# Mutations in a minibinder against a *Streptomyces* DUF3558 protein

The target was a DUF3558 domain-containing protein from *Streptomyces*.

Target sequence: MRRHAVIMTSLALSLALTTLATGCSREKEKTSPEIPNQFCWSALEKKTVQPLMPAGNKISQDIKSFYFTDHISRTRCKLYVDGRYAFGAHAKFPRFEEDVDWSWWEKYKPDPVLAGKKAIVWDTGAASYLPCKPLPGAGPSTATRMELEIFVAGSGNRNDRKALSHLIKQFTAFAEKHLTCA

Starting binder sequence: TEEIIKLLKRALEHWEQNDDDLVELLRKNPDKLKKVAEESSNEKLKSFIEKLIKLIENGSEDKEIIRALYDVDDDIAEEFLDKLLDIAEKA

In silico complex, binder last:
């Protein structure tokens, strides 16, 4: 009798805590967290990025303004799922005055993409560049181009190239409209 | 050498595409990692370098070291690679 009374009291408290817990979405199929409608300068379509995101519970964004001066030569937007890097968009005036060298990506067997002056896509990323000599105060005075990059975390999937191609085109078009070039 | 300088410059421009060549450089140069940590007043950089050294000493796979470079604050990763490049250019 005392064991049943203790069990009944514990079950009542457990049922109250269990009903709060069972009101959670824990039994749903695991999915990626929803990207905010406004993310990464509004440069990219949510519907194209969302399928690239890993499964998890919480998305966060680490972003800098899309803004350049003589002393600000780069910016980025990074998305994290549960504190793990998942997606990145980078724009920069290169700090080293060397020619564009994409030969190191040849091992990923990139495909060409029609964006900017030149663009490529591989299983985990895409890159493009634009001719841009920024006007005074709009970027480093020595710059002659902007380089744009999109990355996803993981080992890569060839099926992602279609989405990444779309994203580098969008990002390149955004940059063309927001840069102040000679 | 010139190859090391080229590797570090590439890593600085594209550190989210770091690969096995950069990891191999880090594995071979624990003294350089320690030097960067010892000469820095930036506690976040010191902590990051300690994490890298522990991963290397524990025999972690290349992908775990690469992930540490991805996950750290970009400003810390950039400072780290910049200081390694400075050492390589003065060698």
């Amino acid at each position: 009798m005392r064991r049943h009374a203790v069990i009944m009291t514990s079950l009542a408290l457990s049922l109250a805590l269990t009903t709060l817990a069972t009101g959670c979405s824990r039994e749903k199929e695991k999915t990626s967290p929803e990207i905010p409608n406004q993310f990464c300068w509004s440069a990219l379509e949510k519907k194209t990025v969302q399928p690239l995101m890993p499964a998890g519970n919480k998305i966060s964004q680490d972003i800098k303004s899309f803004y350049f001066t003589d002393h600000i030569s780069r910016t980025r937007c990074k998305l994290y799922v549960d504190g793990r890097y998942a997606f990145g968009a980078h724009a920069k005036f290169p700090r080293f005055e060397e020619d564009v060298d994409w030969s190191w990506w040849e091992k990923y067997k990139p495909d060409p993409v029609l964006a900017g002056k030149k663009a490529i896509v591989w299983d985990t990323g895409a890159a493009s560049y634009l001719p841009c000599k920024p006007l005074p105060g709009a970027g480093p005075s020595t710059a002659t181009r902007m380089e744009l990059e999109i990355f996803v975390a993981g080992s890569g999937n060839r099926n992602d190239r279609k989405a990444l191609s779309h994203l580098i085109k969008q990002f390149t078009a955004f940059a063309e409209k927001h840069l102040t070039c000679a | 050498t010139e190859e090391i300088i080229k590797l570090l410059k590439r890593a600085l421009e594209h550190w989210e595409q770091n690969d096995d060549d950069l990891v191999e450089l880090l594995r071979k140069n624990p003294d350089k990692l320690k030097k960067v940590a010892e000469e820095s007043s930036n506690e976040k950089l010191k902590s990051f370098i300690e994490k890298l050294i522990k991963l290397i000493e524990n025999g972690s796979e290349d992908k775990e070291i690469i992930r540490a470079l991805y996950d750290v604050d970009d400003d810390i990763a950039e400072e780290f690679l910049d200081k390694l490049l400075d050492i390589a250019e003065k060698a």

All structures and outcomes were computed rather than measured, with each effect judged at the predicted binding interface.

## D74P

Binder D74, in helix 6, formed salt bridges with target R76 and K78. With D74P in place, predicted binding was far worse than for the starting design, which remained the current lead. The mutant could not be placed reliably on the target. Proline removed the charge and may also have distorted the helix.

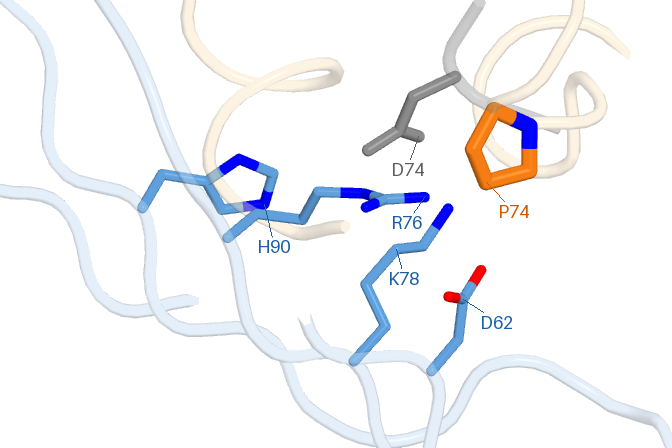
D74P laid onto the earlier design's pose, with the old side chain gray, the new one orange, and target D62, R76, K78 and H90 blue. Dashes in these pictures mark polar contacts in a single prediction; some don't hold up in repeat predictions, and the text doesn't count them.

## R67Y+E78N

Binder R67, in helix 5, lay against the like-charged target R84, while E78, in helix 6, paired with target R74 and R95. Following R67Y+E78N, the binder was predicted to bind more weakly, and neither mutation was kept. Its pose was uncertain, but losing the glutamate's salt bridges may have outweighed any relief of repulsion.

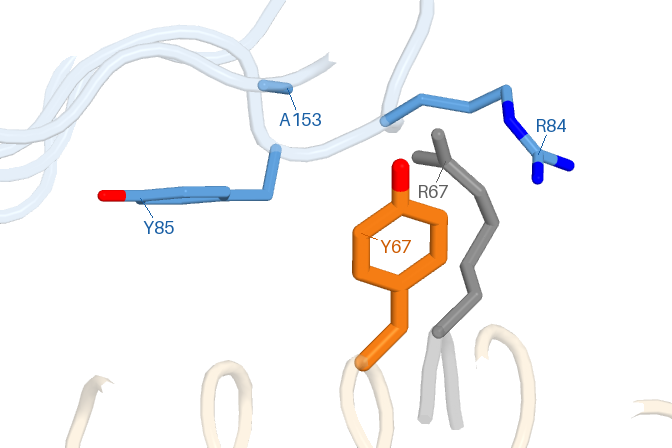
R67Y with target R84, Y85 and A153.

## D71E

Binder D71, in helix 5, formed a salt bridge with target R84 and a hydrogen bond to the backbone of target Y85. Predicted affinity increased following D71E, and this mutant became the current lead. E71 kept both interactions and also packed against Y85, probably because of its extra methylene group.

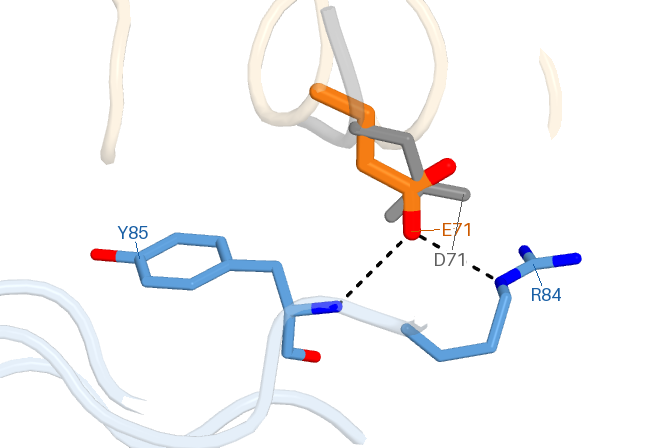
D71E with target R84 and Y85.

## R10K+D82V

Binder R10, in helix 1, rested on target W104, and D82, in helix 6, paired with target R95. With R10K+D82V in place, modelled binding was worse, so the current lead stood. K10 still met W104, but V82 only grazed R95, and binder K9 lost a salt bridge with target E98. The mutant seemingly gave up charge pairs without gaining packing.

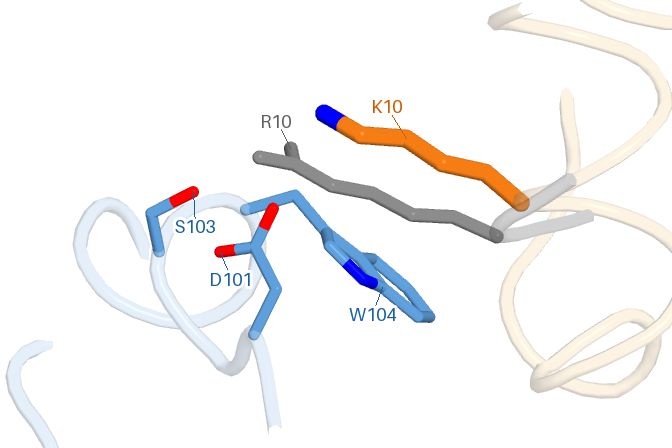
R10K with target D101, S103 and W104.

## Q17L+D20G+E71L

Binder Q17, in the loop after helix 1, lay against target W105 and F151. Binder D20, in helix 2, brushed target K107, and E71 held target R84 and Y85. Following Q17L+D20G+E71L, the binder was expected to bind far more weakly and was discarded. No dependable pose emerged. Leucine could not replace the salt bridge of E71 and glycine may have loosened helix 2, but the three effects were inseparable.

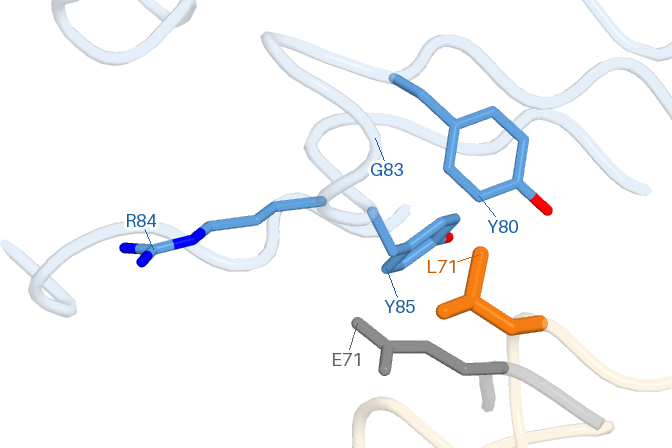
E71L with target Y80, G83, R84 and Y85.

## K9Y+Q17K+Y70F

Binder K9, in helix 1, contacted target F96 and E98, and Q17 met target W105 and F151. Binder Y70, in helix 5, leaned on target Y85 and made a backbone hydrogen bond to target K78. Relative to the current lead, computed affinity fell sharply following K9Y+Q17K+Y70F, and all three were dropped. The binding mode was unresolved, though burying a charge at position 17 was one possible cost.

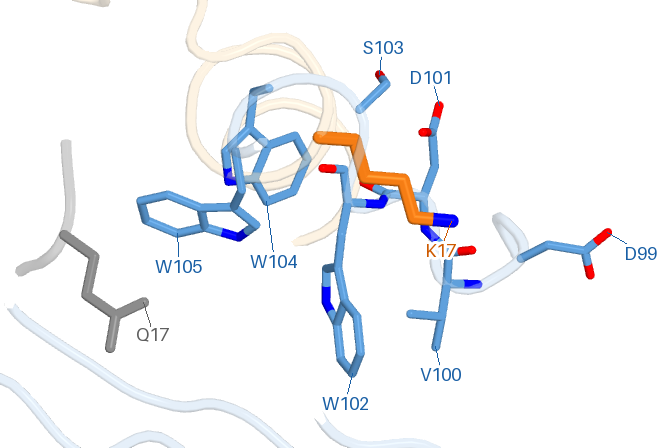
Q17K laid onto the earlier design's pose, with target residues D99 through W105.

## Q17E+L85Y

Binder Q17 sat against target W105 and F151, whereas L85, in helix 6, scarcely reached target F96. With Q17E+L85Y in place, predicted binding was much worse, leaving the current lead unchanged. The complex was too uncertain to interpret. Glutamate resembles glutamine in shape, so its charge was a suspect, as was the bulkier tyrosine.

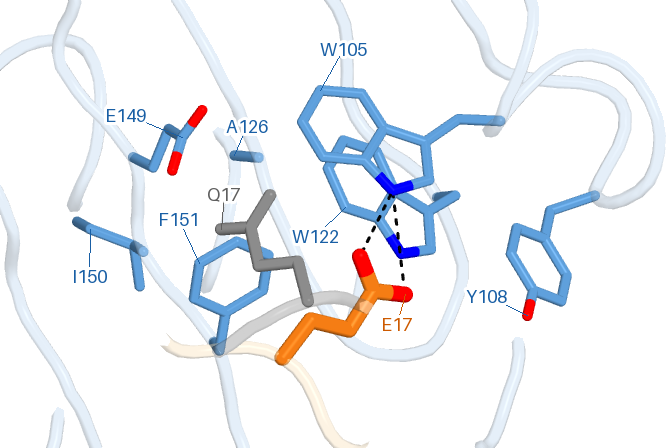
Q17E with target W105, Y108, E149 and F151.

## R10P+E16R+D20Y

Binder R10 touched target W104, loop residue E16 paired with target R74 and lay against H90, and binder D20 skimmed target K107. Following R10P+E16R+D20Y, the binder was predicted to bind far more weakly and was set aside. It had no reliable placement. Proline may have disrupted helix 1, and R16 could have turned attraction to R74 into repulsion.

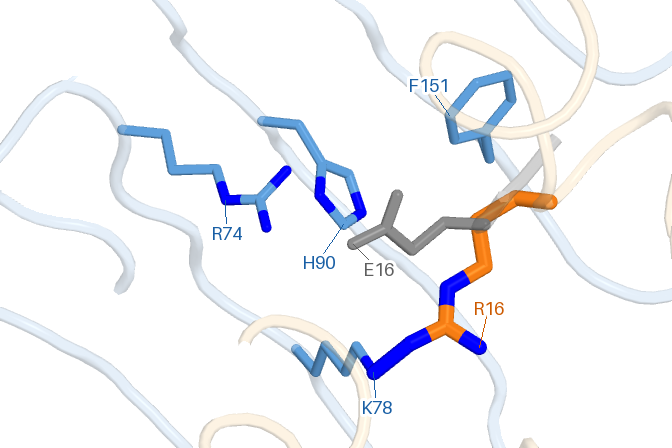
E16R with target R74, K78, H90 and F151.

## Q17I+D82Y

Binder Q17 contacted target W105 and F151, and D82 formed a salt bridge with target R95. Modelled affinity decreased greatly following Q17I+D82Y, and the current lead was retained. Without a trustworthy pose, contacts could not explain the result, although the branched isoleucine or the large tyrosine may have fitted poorly.

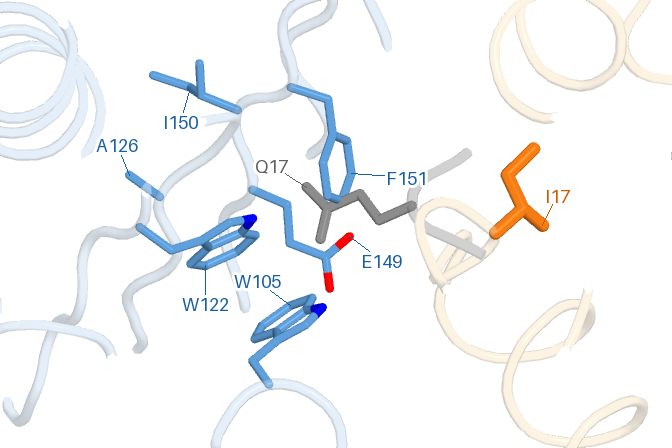
Q17I with target W105, W122, E149 and F151.

## R10H+K51E+D82L

Binder R10 lay on target W104 and D82 paired with target R95, while K51, in helix 4, made no lasting target contact. With R10H+K51E+D82L in place, predicted binding was better, and all three joined D71E in the current lead.

H10 packed against and hydrogen-bonded to target E97 and W104, L82 reached target F96, and E51 still had no steady partner. Binder L7 gained contact with W104 and binder E13 with E97, although binder K9 lost its salt bridge to target E98. Leucine probably supplied packing that the shorter valine had not, but no mutation could be credited alone.

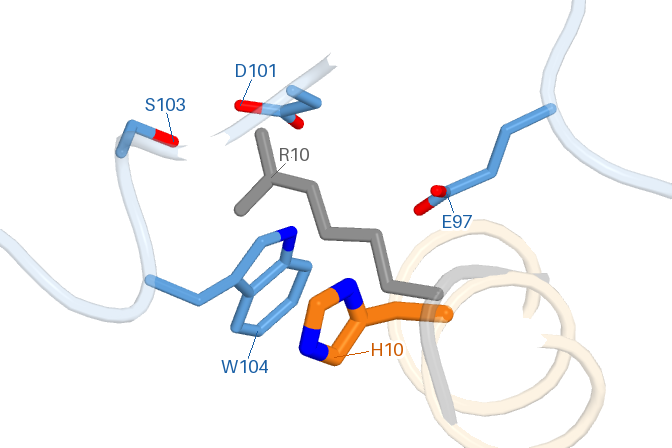
R10H with target E97, D101, S103 and W104.

## L7Q+Y70E+D74E

Binder L7, in helix 1, touched target W104, Y70 met target Y85 and K78, and D74 paired with target R76 and K78. Following L7Q+Y70E+D74E, the binder was expected to bind much more weakly, and none was kept. Its position was poorly defined. Polar replacements may have weakened packing on the two aromatic rings, and the longer acid at position 74 may have misaligned its salt bridges.

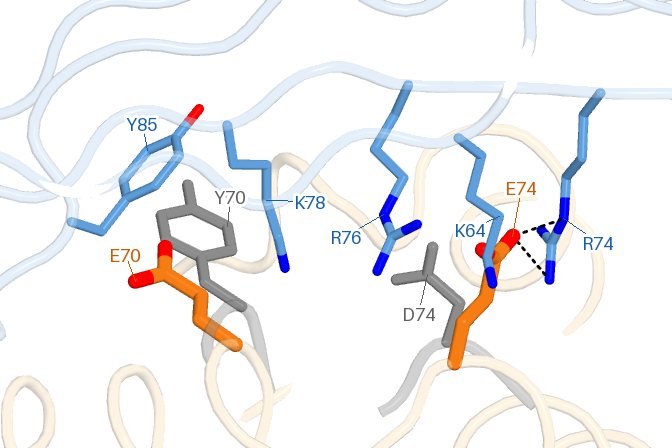
D74E and Y70E with target K64, R74, R76, K78 and Y85.

## E13F+H14Y

Binder E13, at the end of helix 1, hydrogen-bonded to the backbone of target R95, F96 and E97. Its loop neighbour H14 bonded to target E97 and E149 and touched W105. Against the current lead, computed affinity dropped steeply following E13F+H14Y, and the pair was discarded. No credible pose was found. Phenylalanine could not make the glutamate's side-chain hydrogen bonds, and tyrosine may have crowded the histidine's site.

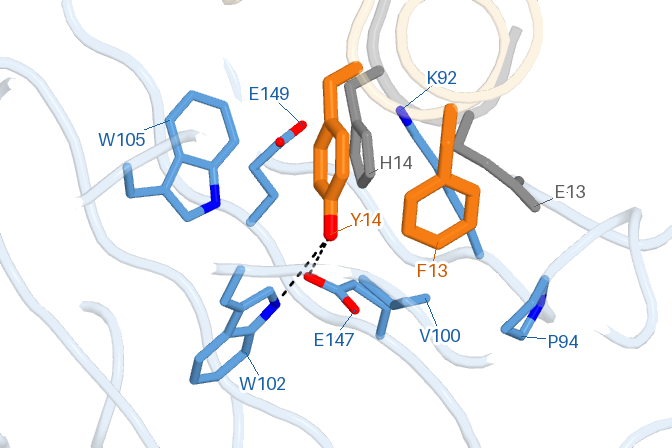
E13F and H14Y with target K92, P94, W105, E147 and E149.

## E13N

Besides bonding to the target backbone, binder E13 packed against target P94, F96 and E97. With E13N alone in place, modelled binding was far worse, and the current lead stood. N13 retained only a backbone hydrogen bond to target K92. Binder H10 and H14 lost their bonds to E97, and binder L82 left F96, suggesting that the longer, charged glutamate held this target loop in position for other contacts.

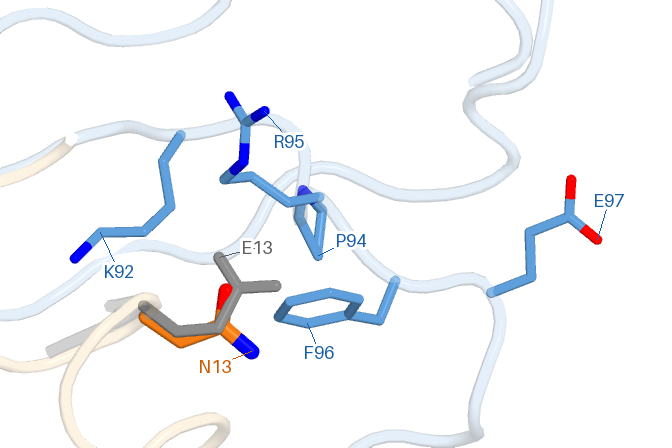
E13N with target K92, P94, R95, F96 and E97.

## L7W+H10M

Binder L7 and H10 both lay against target W104, and H10 hydrogen-bonded to it and to target E97. Following L7W+H10M, the binder was predicted to bind far more weakly and was not carried forward. Its placement was unreliable. Methionine probably forfeited the histidine's hydrogen bonds, while tryptophan may have been too large beside W104.

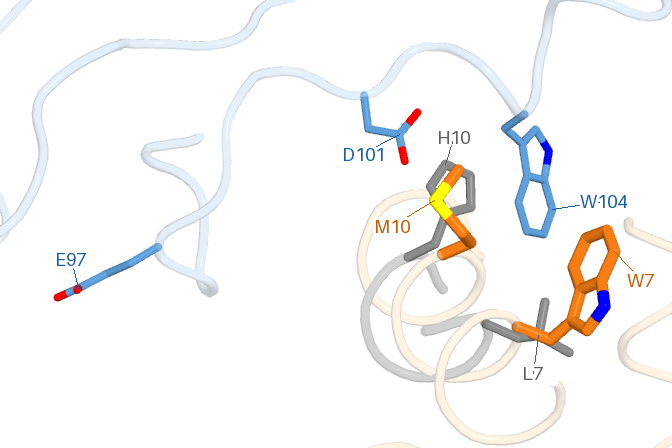
H10M and L7W with target E97, D101 and W104.

## D19A

Binder loop residue D19 formed a salt bridge with target K107. Predicted affinity decreased following D19A, so the current lead kept its aspartate. A19 had no steady target partner, and hydrogen bonds were lost from binder H10 to target E97 and from binder E13 to the backbone of target F96 and E97. New contacts, binder H10 with target W105 and binder E16 with target Y85, apparently did not compensate.

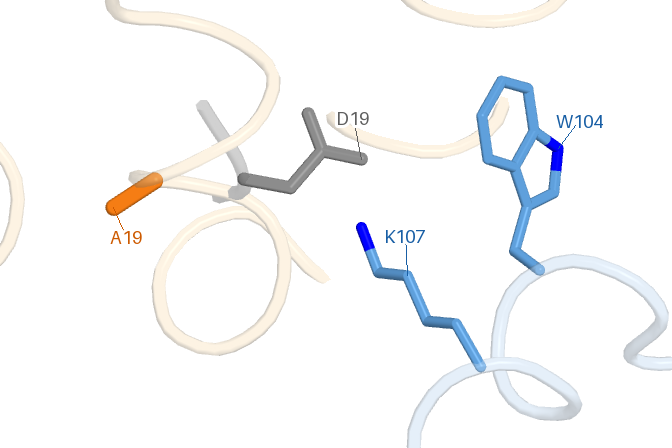
D19A with target W104 and K107.

## Q17S+Y70W

In the current lead, binder Q17 touched target F151, and Y70 met target Y85 and K78. With Q17S+Y70W in place, computed binding was better, and this mutant became the current lead. S17 contacted both target W105 and F151, and binder H10 also reached W105. W70 kept the tyrosine's contacts and extended to target A153. The small serine may have let the loop settle while the larger ring covered more surface, but neither was tested alone.

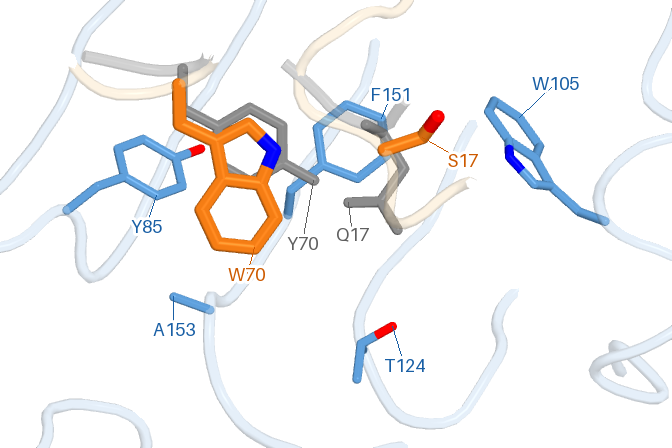
Y70W and Q17S with target Y85, W105, T124, F151 and A153.

## E13N+N18Q+R67Q

Binder E13 gripped the target loop from P94 to E97, binder loop residue N18 made a backbone hydrogen bond to target Y108, and binder R67 contacted target R84 and Y85. Following E13N+N18Q+R67Q, the binder was expected to bind far more weakly and was dropped. Q67 kept both partners, but Q18 lost Y108 and N13 held only target K92. Binder H14 and L82 again lost contacts with the target loop, making E13N the likely main cause.

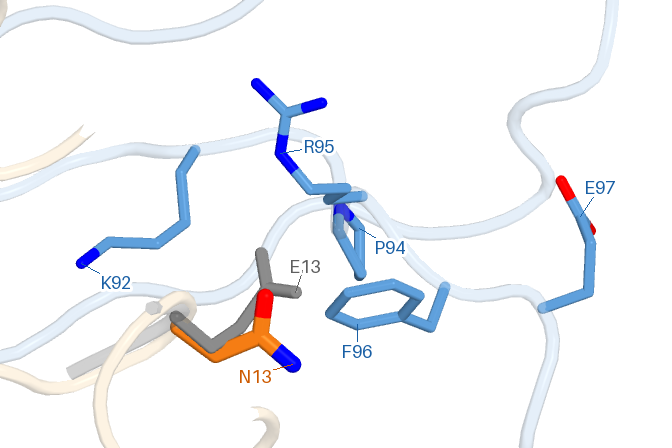
E13N with target K92 and P94 through E97.

## L7F+E13N+D21L

Binder L7 rested on target W104, E13 engaged the same target loop, and D21, in helix 2, paired with target K107. Modelled affinity fell greatly following L7F+E13N+D21L, and the current lead was unchanged. F7 and L21 both touched W104, and binder D20 took over the pairing with K107. N13 still reached target P94, R95 and E97, but lacked bonds to the backbone of F96 and E97. Binder H14, N18 and E64 also lost polar contacts. Added hydrophobic packing apparently could not offset these losses.

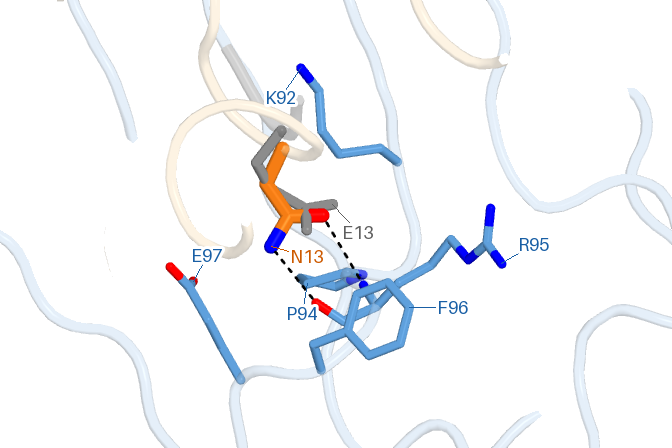
E13N beside target K92, P94, R95, F96 and E97.

## D71E+R10H+K51E+D82L+Q17S+Y70W

The best design overall carried these six mutations. Its interface was modelled with confidence, and it was predicted to bind far better than the starting design.

Final binder sequence: TEEIIKLLKHALEHWESNDDDLVELLRKNPDKLKKVAEESSNEKLKSFIEELIKLIENGSEDKEIIRALWEVDDDIAEEFLLKLLDIAEKA

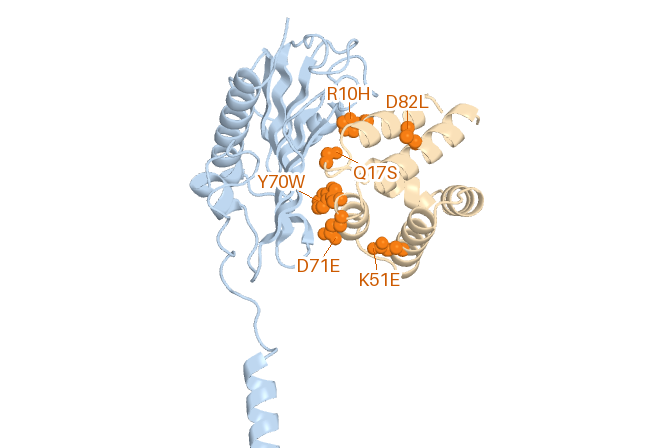
The final complex, with the target pale blue, the binder pale orange and side chains that differ from the start as orange spheres.

The predictions favored a glutamate at binder position 13, bonded to the backbone of target R95 through E97, with H14 beside it engaging target E97 and E149. They also favored acidic binder residues opposite basic target ones: D74 facing R76 and K78, E71 rather than the shorter aspartate facing R84, and probably E78 facing R74 and R95. Aspartate was preferred to alanine at binder position 19, although D21 held target K107 in the final model.

Around the target's aromatic residues, where the evidence came from combined mutations, the favored binder side chains were leucine at 7 and histidine at 10 against W104, a small serine at 17 against W105 and F151, tryptophan at 70 against Y85, and leucine at 82 against F96. Binder E51 had no evident interface role. The predictions most clearly disfavored asparagine at 13 and proline at 74. Less certainly, they argued against charged or aliphatic side chains at 17, and against giving up a salt bridge without new packing in return.